# Redesigning a nanobody against a RelE/StbE toxin

The target was a bacterial mRNA interferase toxin of the RelE/StbE family, from a type II toxin-antitoxin system. Its site spanned helices and neighboring strands, mixing hydrophobic and charged side chains.

Target sequence: MDKPCEVYASKRFERQLNKLPRYIQSSIQAWVASVEEEGVRKVRLLKGYHDEPLRGKRRGERSVRLSRAYRLFYTEDEHESFLIIRILEVNKHDY

Starting nanobody: QVKLEESGGGLVQAGGSLRLSCAASGRTVVFYDMGWFRQTPGKERELVAAIDSILGDKHYADSVKGRFTISRDNAKSTVYLQMNSLKPEDTAVYYCAAIRVSRNEEYWGPGTQVTVSS

Backbone model:
Amino acid sequence: MDKPCEVYASKRFERQLNKLPRYIQSSIQAWVASVEEEGVRKVRLLKGYHDEPLRGKRRGERSVRLSRAYRLFYTEDEHESFLIIRILEVNKHDY
Amino acid sequence: QVKLEESGGGLVQAGGSLRLSCAASGRTVVFYDMGWFRQTPGKERELVAAIDSILGDKHYADSVKGRFTISRDNAKSTVYLQMNSLKPEDTAVYYCAAIRVSRNEEYWGPGTQVTVSS
Repeated sequence: MDKPCEVYASKRFERQLNKLPRYIQSSIQAWVASVEEEGVRKVRLLKGYHDEPLRGKRRGERSVRLSRAYRLFYTEDEHESFLIIRILEVNKHDY
Repeated sequence: QVKLEESGGGLVQAGGSLRLSCAASGRTVVFYDMGWFRQTPGKERELVAAIDSILGDKHYADSVKGRFTISRDNAKSTVYLQMNSLKPEDTAVYYCAAIRVSRNEEYWGPGTQVTVSS
């Protein structure tokens, strides 16, 4: 059994949220619920999210695909009895 | 920890308006349902208005529909209650709450008095 996950938001993400399209807000809600219920490592196995580690100056962060245009960025920090998942931001990625 | 602080209460004549503010500090509250509750002496707290986390759907008690409007400014971590067409029956202590059901978390402000004179 994976450790329980607790999902938090950065101040940056908090400022972004109500400016995002509603379908992206719904995707974020679904991802957060899944991570807290199933654990981030199980959710990471879902192909649609394309959860991958970042490199370079964003090393230690991971990204999740919310749609063709939007990615969610987060960190995972392990504590004694749980994982802290912190959403850093959501960026639009024009293709 | 989430800390909530209400402001904007006071004395107003019937038919008047007030705007309550609830500032949140500590942990960000974007994943919390936010709401306003009110209580008169001898009665239980009742829901006045709520705004859902993330998607921001709004909910109102029947007694305030069309008169009160809840809104949320995530950039300021603040929730508002615009109270129009106030009635003496709206006299109560108004409490801000932040609720995250999935984590059994519930935070309350100390409350602000609203008094509507006839």

Numbering runs sequentially along each chain, without an antibody scheme. All structures and binding effects were computed, not measured, and may be mistaken.

## V30L, F31L and L55I

In the binder's CDR1, V30 rested on target F13 and L17, while F31 lay against V7, Y8, A9, F13, V32 and I87. In CDR2, L55 touched target R22, Q25, S26 and Q29. Replacing all three ranked far worse. No reliable pose emerged, suggesting that shape mattered as well as hydrophobicity.

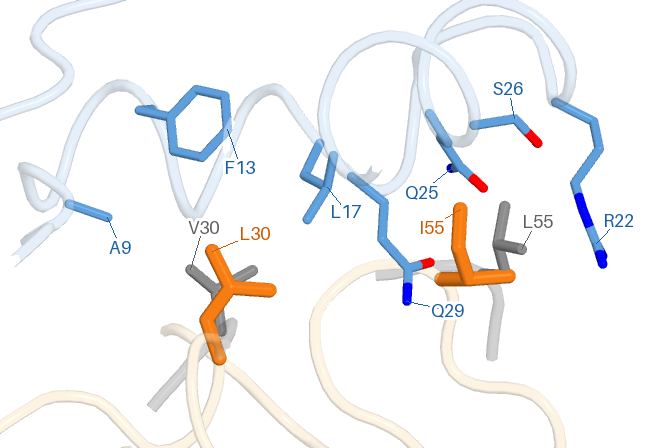
L55I and V30L near target F13, L17 and R22, with old side chains gray, new ones orange and target residues blue. Here and below, any dashes link polar atoms that lie close in one sampled model; the discussion ignores those that don't recur across predictions.

## V29I and R103L

Binder V29 grazed target E14, and R103, in CDR3, formed salt bridges with E6 and E36 and hydrogen-bonded to Y8. This step was predicted to weaken binding. I29 made no lasting contact, L103 only touched E36, and binder T28 lost its hold. Leucine's lack of polar groups was a plausible cause.

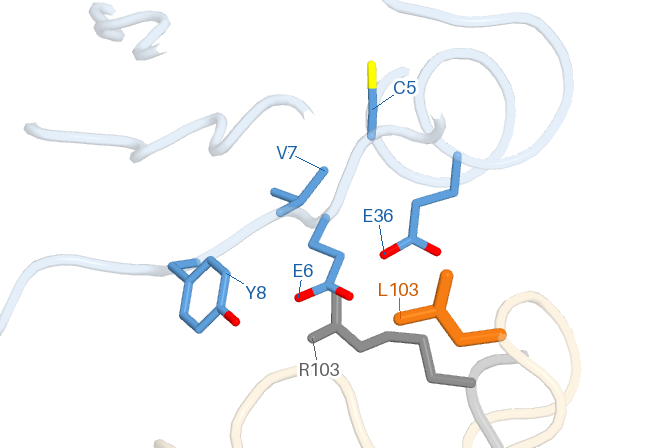
R103L beside target E6, Y8 and E36.

## V30Y and F31I

These replacements changed the binder's contacts with the hydrophobic patch around target F13. The pair was expected to reduce affinity greatly. The binder found no convincing placement, perhaps because tyrosine was too bulky or isoleucine filled the space poorly.

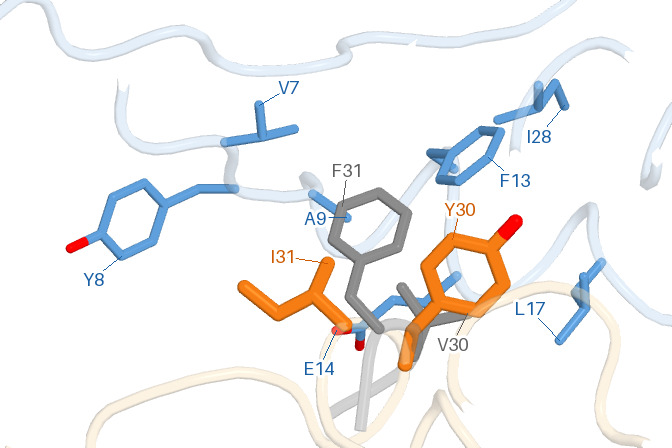
F31I and V30Y near target V7, F13 and L17.

## F31I, R100K and S102T

Besides F31, this step replaced CDR3's R100, which bonded to the target's V7 backbone and E36, and S102, which hydrogen-bonded to E36. It ranked worse. I31 touched only V7 and A9, K100 kept the salt bridge but lost the backbone bond, and T102 met E37. Both the phenyl ring and arginine's branched head probably offered more than their substitutes.

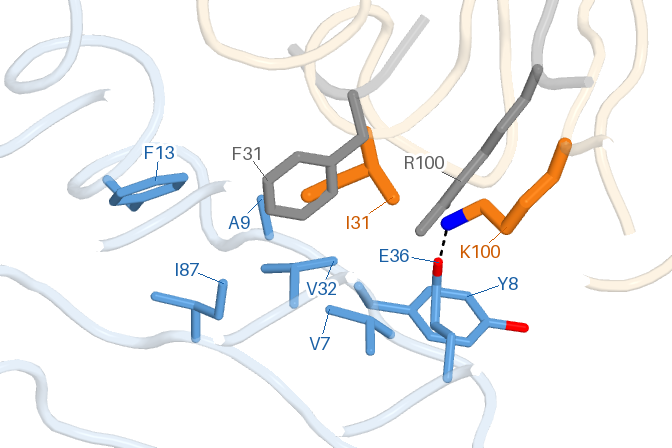
F31I and R100K near target V7, A9 and E36.

## I54H

I54, in CDR2, nestled against target L17, Q25 and Q29. Histidine alone was predicted to weaken binding sharply. No trustworthy pose remained, and a polar ring likely fitted poorly where an aliphatic side chain had sat.

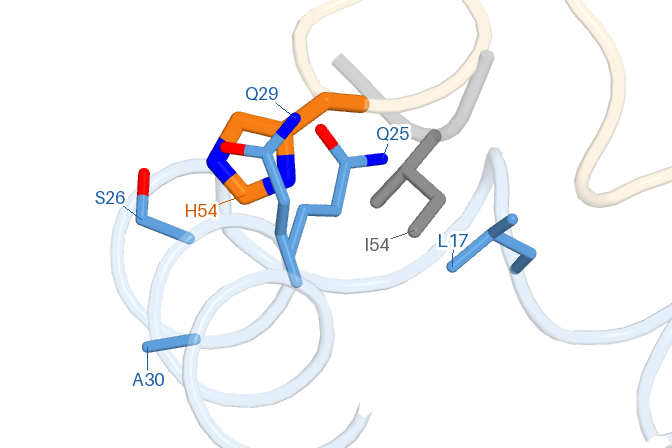
I54H, overlaid on the earlier design's pose, near target L17, Q25 and Q29.

## D52E, G56D and S102R

Binder D52 and G56 had no stable target contacts, while S102 hydrogen-bonded to E36. The combination ranked better and became the best design so far. R102 formed a salt bridge with target E37, and E52 and D56 stayed unengaged. The new charge pair was a likely contributor, though it was not tested alone.

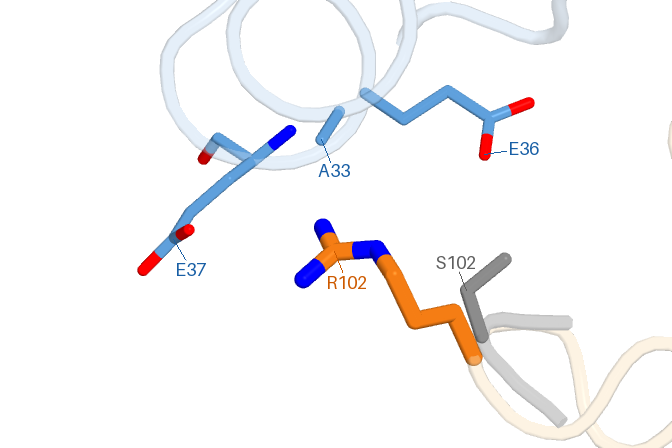
S102R beside target E36 and E37.

## L55F and R102Y

Binder L55 lay along target R22, Q25 and Q29, its backbone hydrogen-bonded to R22, and R102 paired with E37. With both made aromatic, the design ranked far worse. Its placement was uncertain, but crowding at 55 or lost charge at 102 could have been responsible.

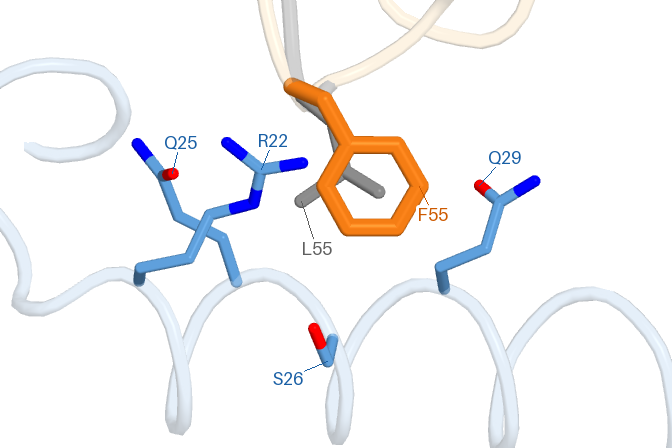
L55F near target R22, Q25 and Q29.

## R27I, L55Y and R102N

The same two binder positions changed along with CDR1's R27, which leaned on target Y8. A large drop in affinity was expected. No dependable pose was found for this design, which again combined a ring at 55 with a neutral residue at 102.

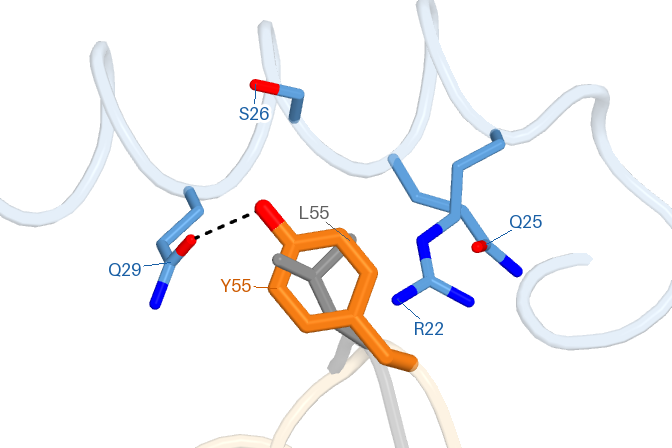
L55Y near target R22, Q25 and Q29.

## F31V, L55P and R100Y

This step altered binder contacts across the site: F31 on the hydrophobic patch, L55 by target R22, and R100 at V7 and E36. It ranked far worse. The complex could not be modelled with confidence. Valine offered less surface, proline restricted the backbone and tyrosine removed a charge, so any could have contributed.

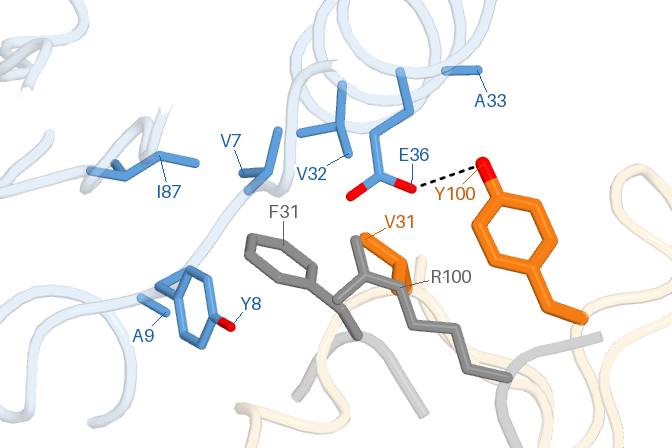
F31V and R100Y near target V7, V32 and E36.

## R27W

Binder R27 touched only target Y8. Tryptophan here was predicted to weaken binding. W27 failed to settle on the target, binder T28 lost A9 and K11, and V30 lost F13. The bulky ring may have disturbed the loop.

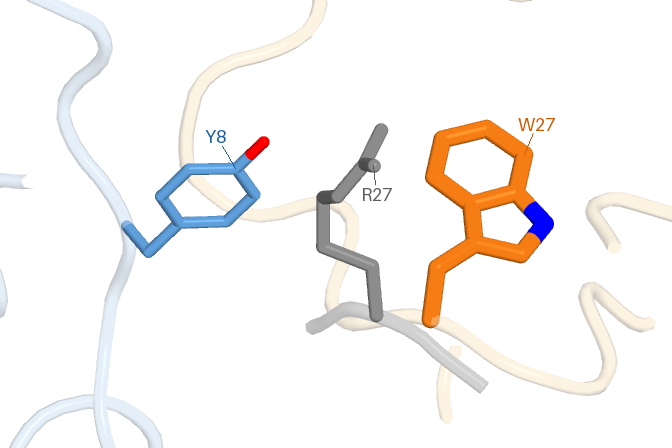
R27W beside target Y8.

## I54G and R103Y

Binder I54 covered target L17, Q25 and Q29, while R103 touched Y8 and paired with E6 and E36. Together, the replacements ranked far worse. Without a credible pose the cause remained open, although glycine removed an entire packing side chain.

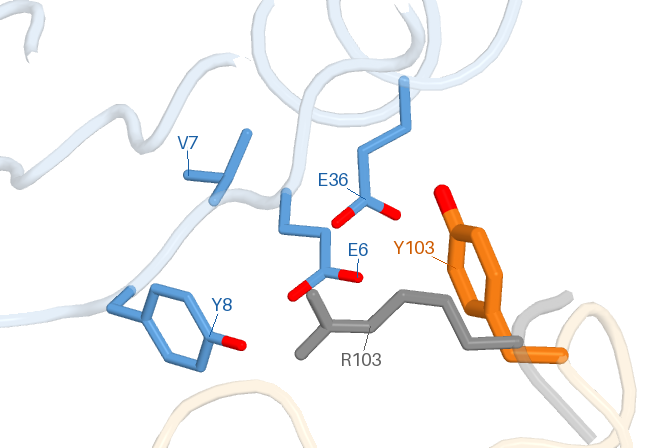
R103Y, overlaid on the earlier design's pose, near target E6, Y8 and E36.

## S53N, I54V and L55V

In CDR2, S53 brushed target Q29, next to I54 and L55 on the helical surface. These replacements were expected to reduce affinity. N53 gained a backbone hydrogen bond to Q29, and V54 kept its contacts and added I28, but V55 lost R22. Binder T28 and V30 also lost contacts. Valine may have been too short at 55.

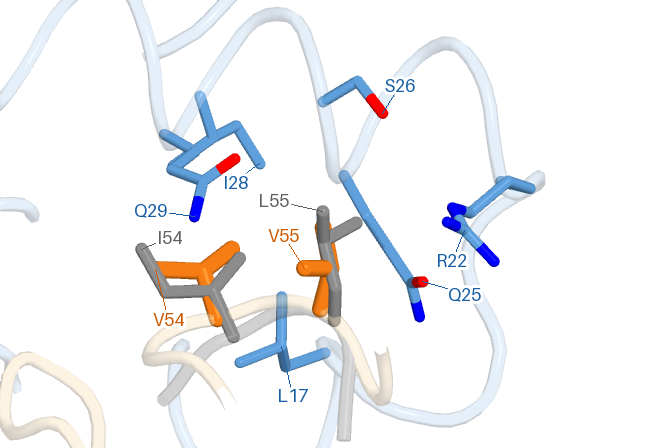
L55V and I54V near target L17, R22, Q25 and Q29.

## L55G and R102L

Binder L55 had engaged target R22, Q25 and Q29, and R102 had engaged E37. The variant ranked worse. The pose shifted, G55 made only a backbone hydrogen bond to Q25, and L102 held nothing. New CDR1 contacts apparently did not offset the lost packing and salt bridge.

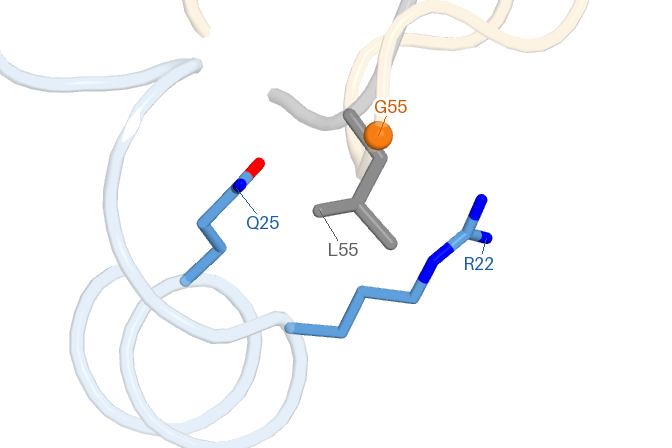
L55G near target R22 and Q25, with the old binder overlaid on the new pose.

## R27D and V101R

Binder R27 rested on target Y8, whereas V101, in CDR3, had no persistent contact. This step was predicted to strengthen binding and gave the best design so far. D27 still touched Y8, and R101 did not engage the target, so the contacts did not explain the gain.

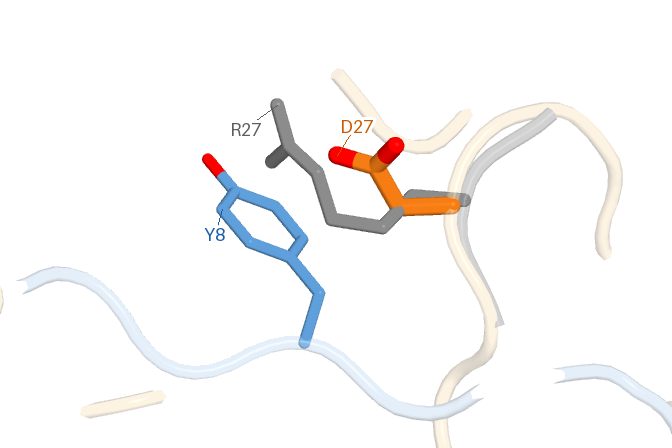
R27D beside target Y8.

## R103Y

Binder R103 now formed salt bridges with target E6 and E36 and hydrogen bonds with Y8 and the V7 backbone. Tyrosine alone was expected to enhance affinity, and was carried forward. Y103 lay against E6, Y8 and E36 and hydrogen-bonded to E36 and the V7 backbone. Framework N74 gained target N18, while some CDR1 contacts lapsed.

Tyrosine probably combined packing and hydrogen bonding in a way leucine could not. This also pointed to I54G as the trouble in the earlier pairing, although the background had since changed.

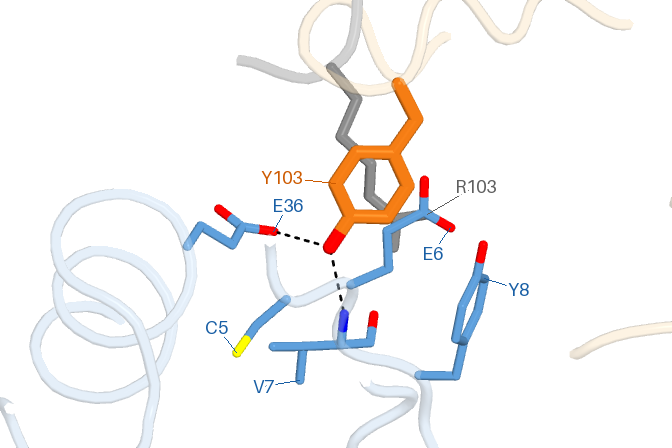
R103Y beside target E6, V7, Y8 and E36.

## D56I

In CDR2, D56 only skimmed target N18. Isoleucine ranked worse, and aspartate stayed. I56 merely grazed target R22, and binder V30 regained E14. These contacts explained little, though a negative charge may have suited the neighborhood of R22.

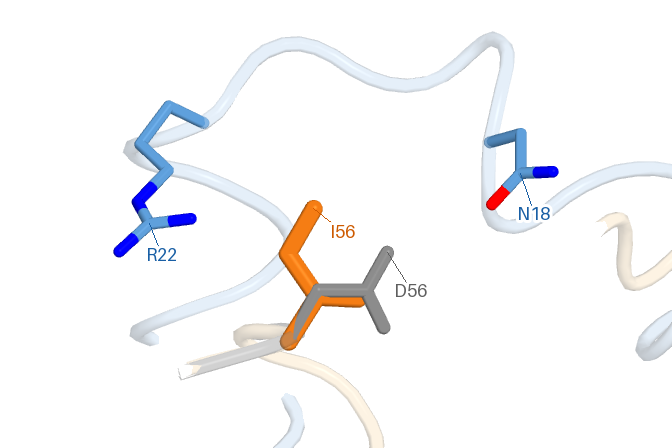
D56I near target N18 and R22.

## What this target wants from a binder

The best design overall carried R27D, D52E, G56D, V101R, S102R and R103Y. It ranked far better than the start, with a confidently modelled interface.

Final nanobody: QVKLEESGGGLVQAGGSLRLSCAASGDTVVFYDMGWFRQTPGKERELVAAIESILDDKHYADSVKGRFTISRDNAKSTVYLQMNSLKPEDTAVYYCAAIRRRYNEEYWGPGTQVTVSS

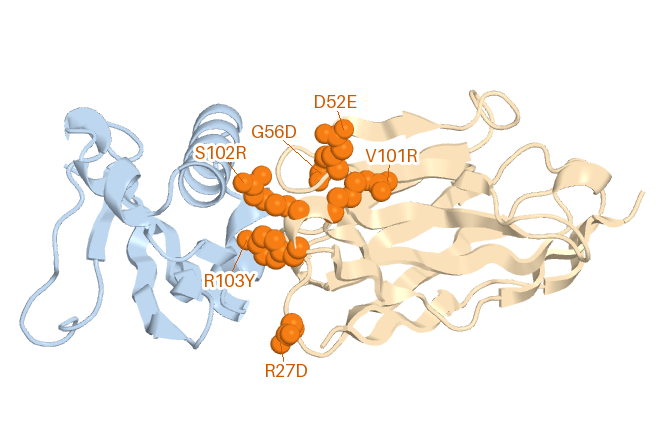
The final complex, with the target pale blue, the binder pale orange and side chains differing from the start as orange spheres.

The predictions favored keeping a closely fitted hydrophobic center: binder V30 and F31 around target F13, and I54 and L55 along L17, R22, Q25 and Q29. Every design that altered these positions ranked worse, though only I54 was changed alone. Around them, binder T28 bonded to the target's A9 backbone, D57 paired with R22, and framework N74 and S77 met E14.

At the acidic edge, the predictions favored binder arginines at 100 and 102 for target E36 and E37, and a tyrosine at 103, where packing and hydrogen bonds could stand in for salt bridges. They argued against histidine at 54, tryptophan at 27 and isoleucine at 56 and, less directly, against shrinking F31, resizing L55 or removing the charge at 102.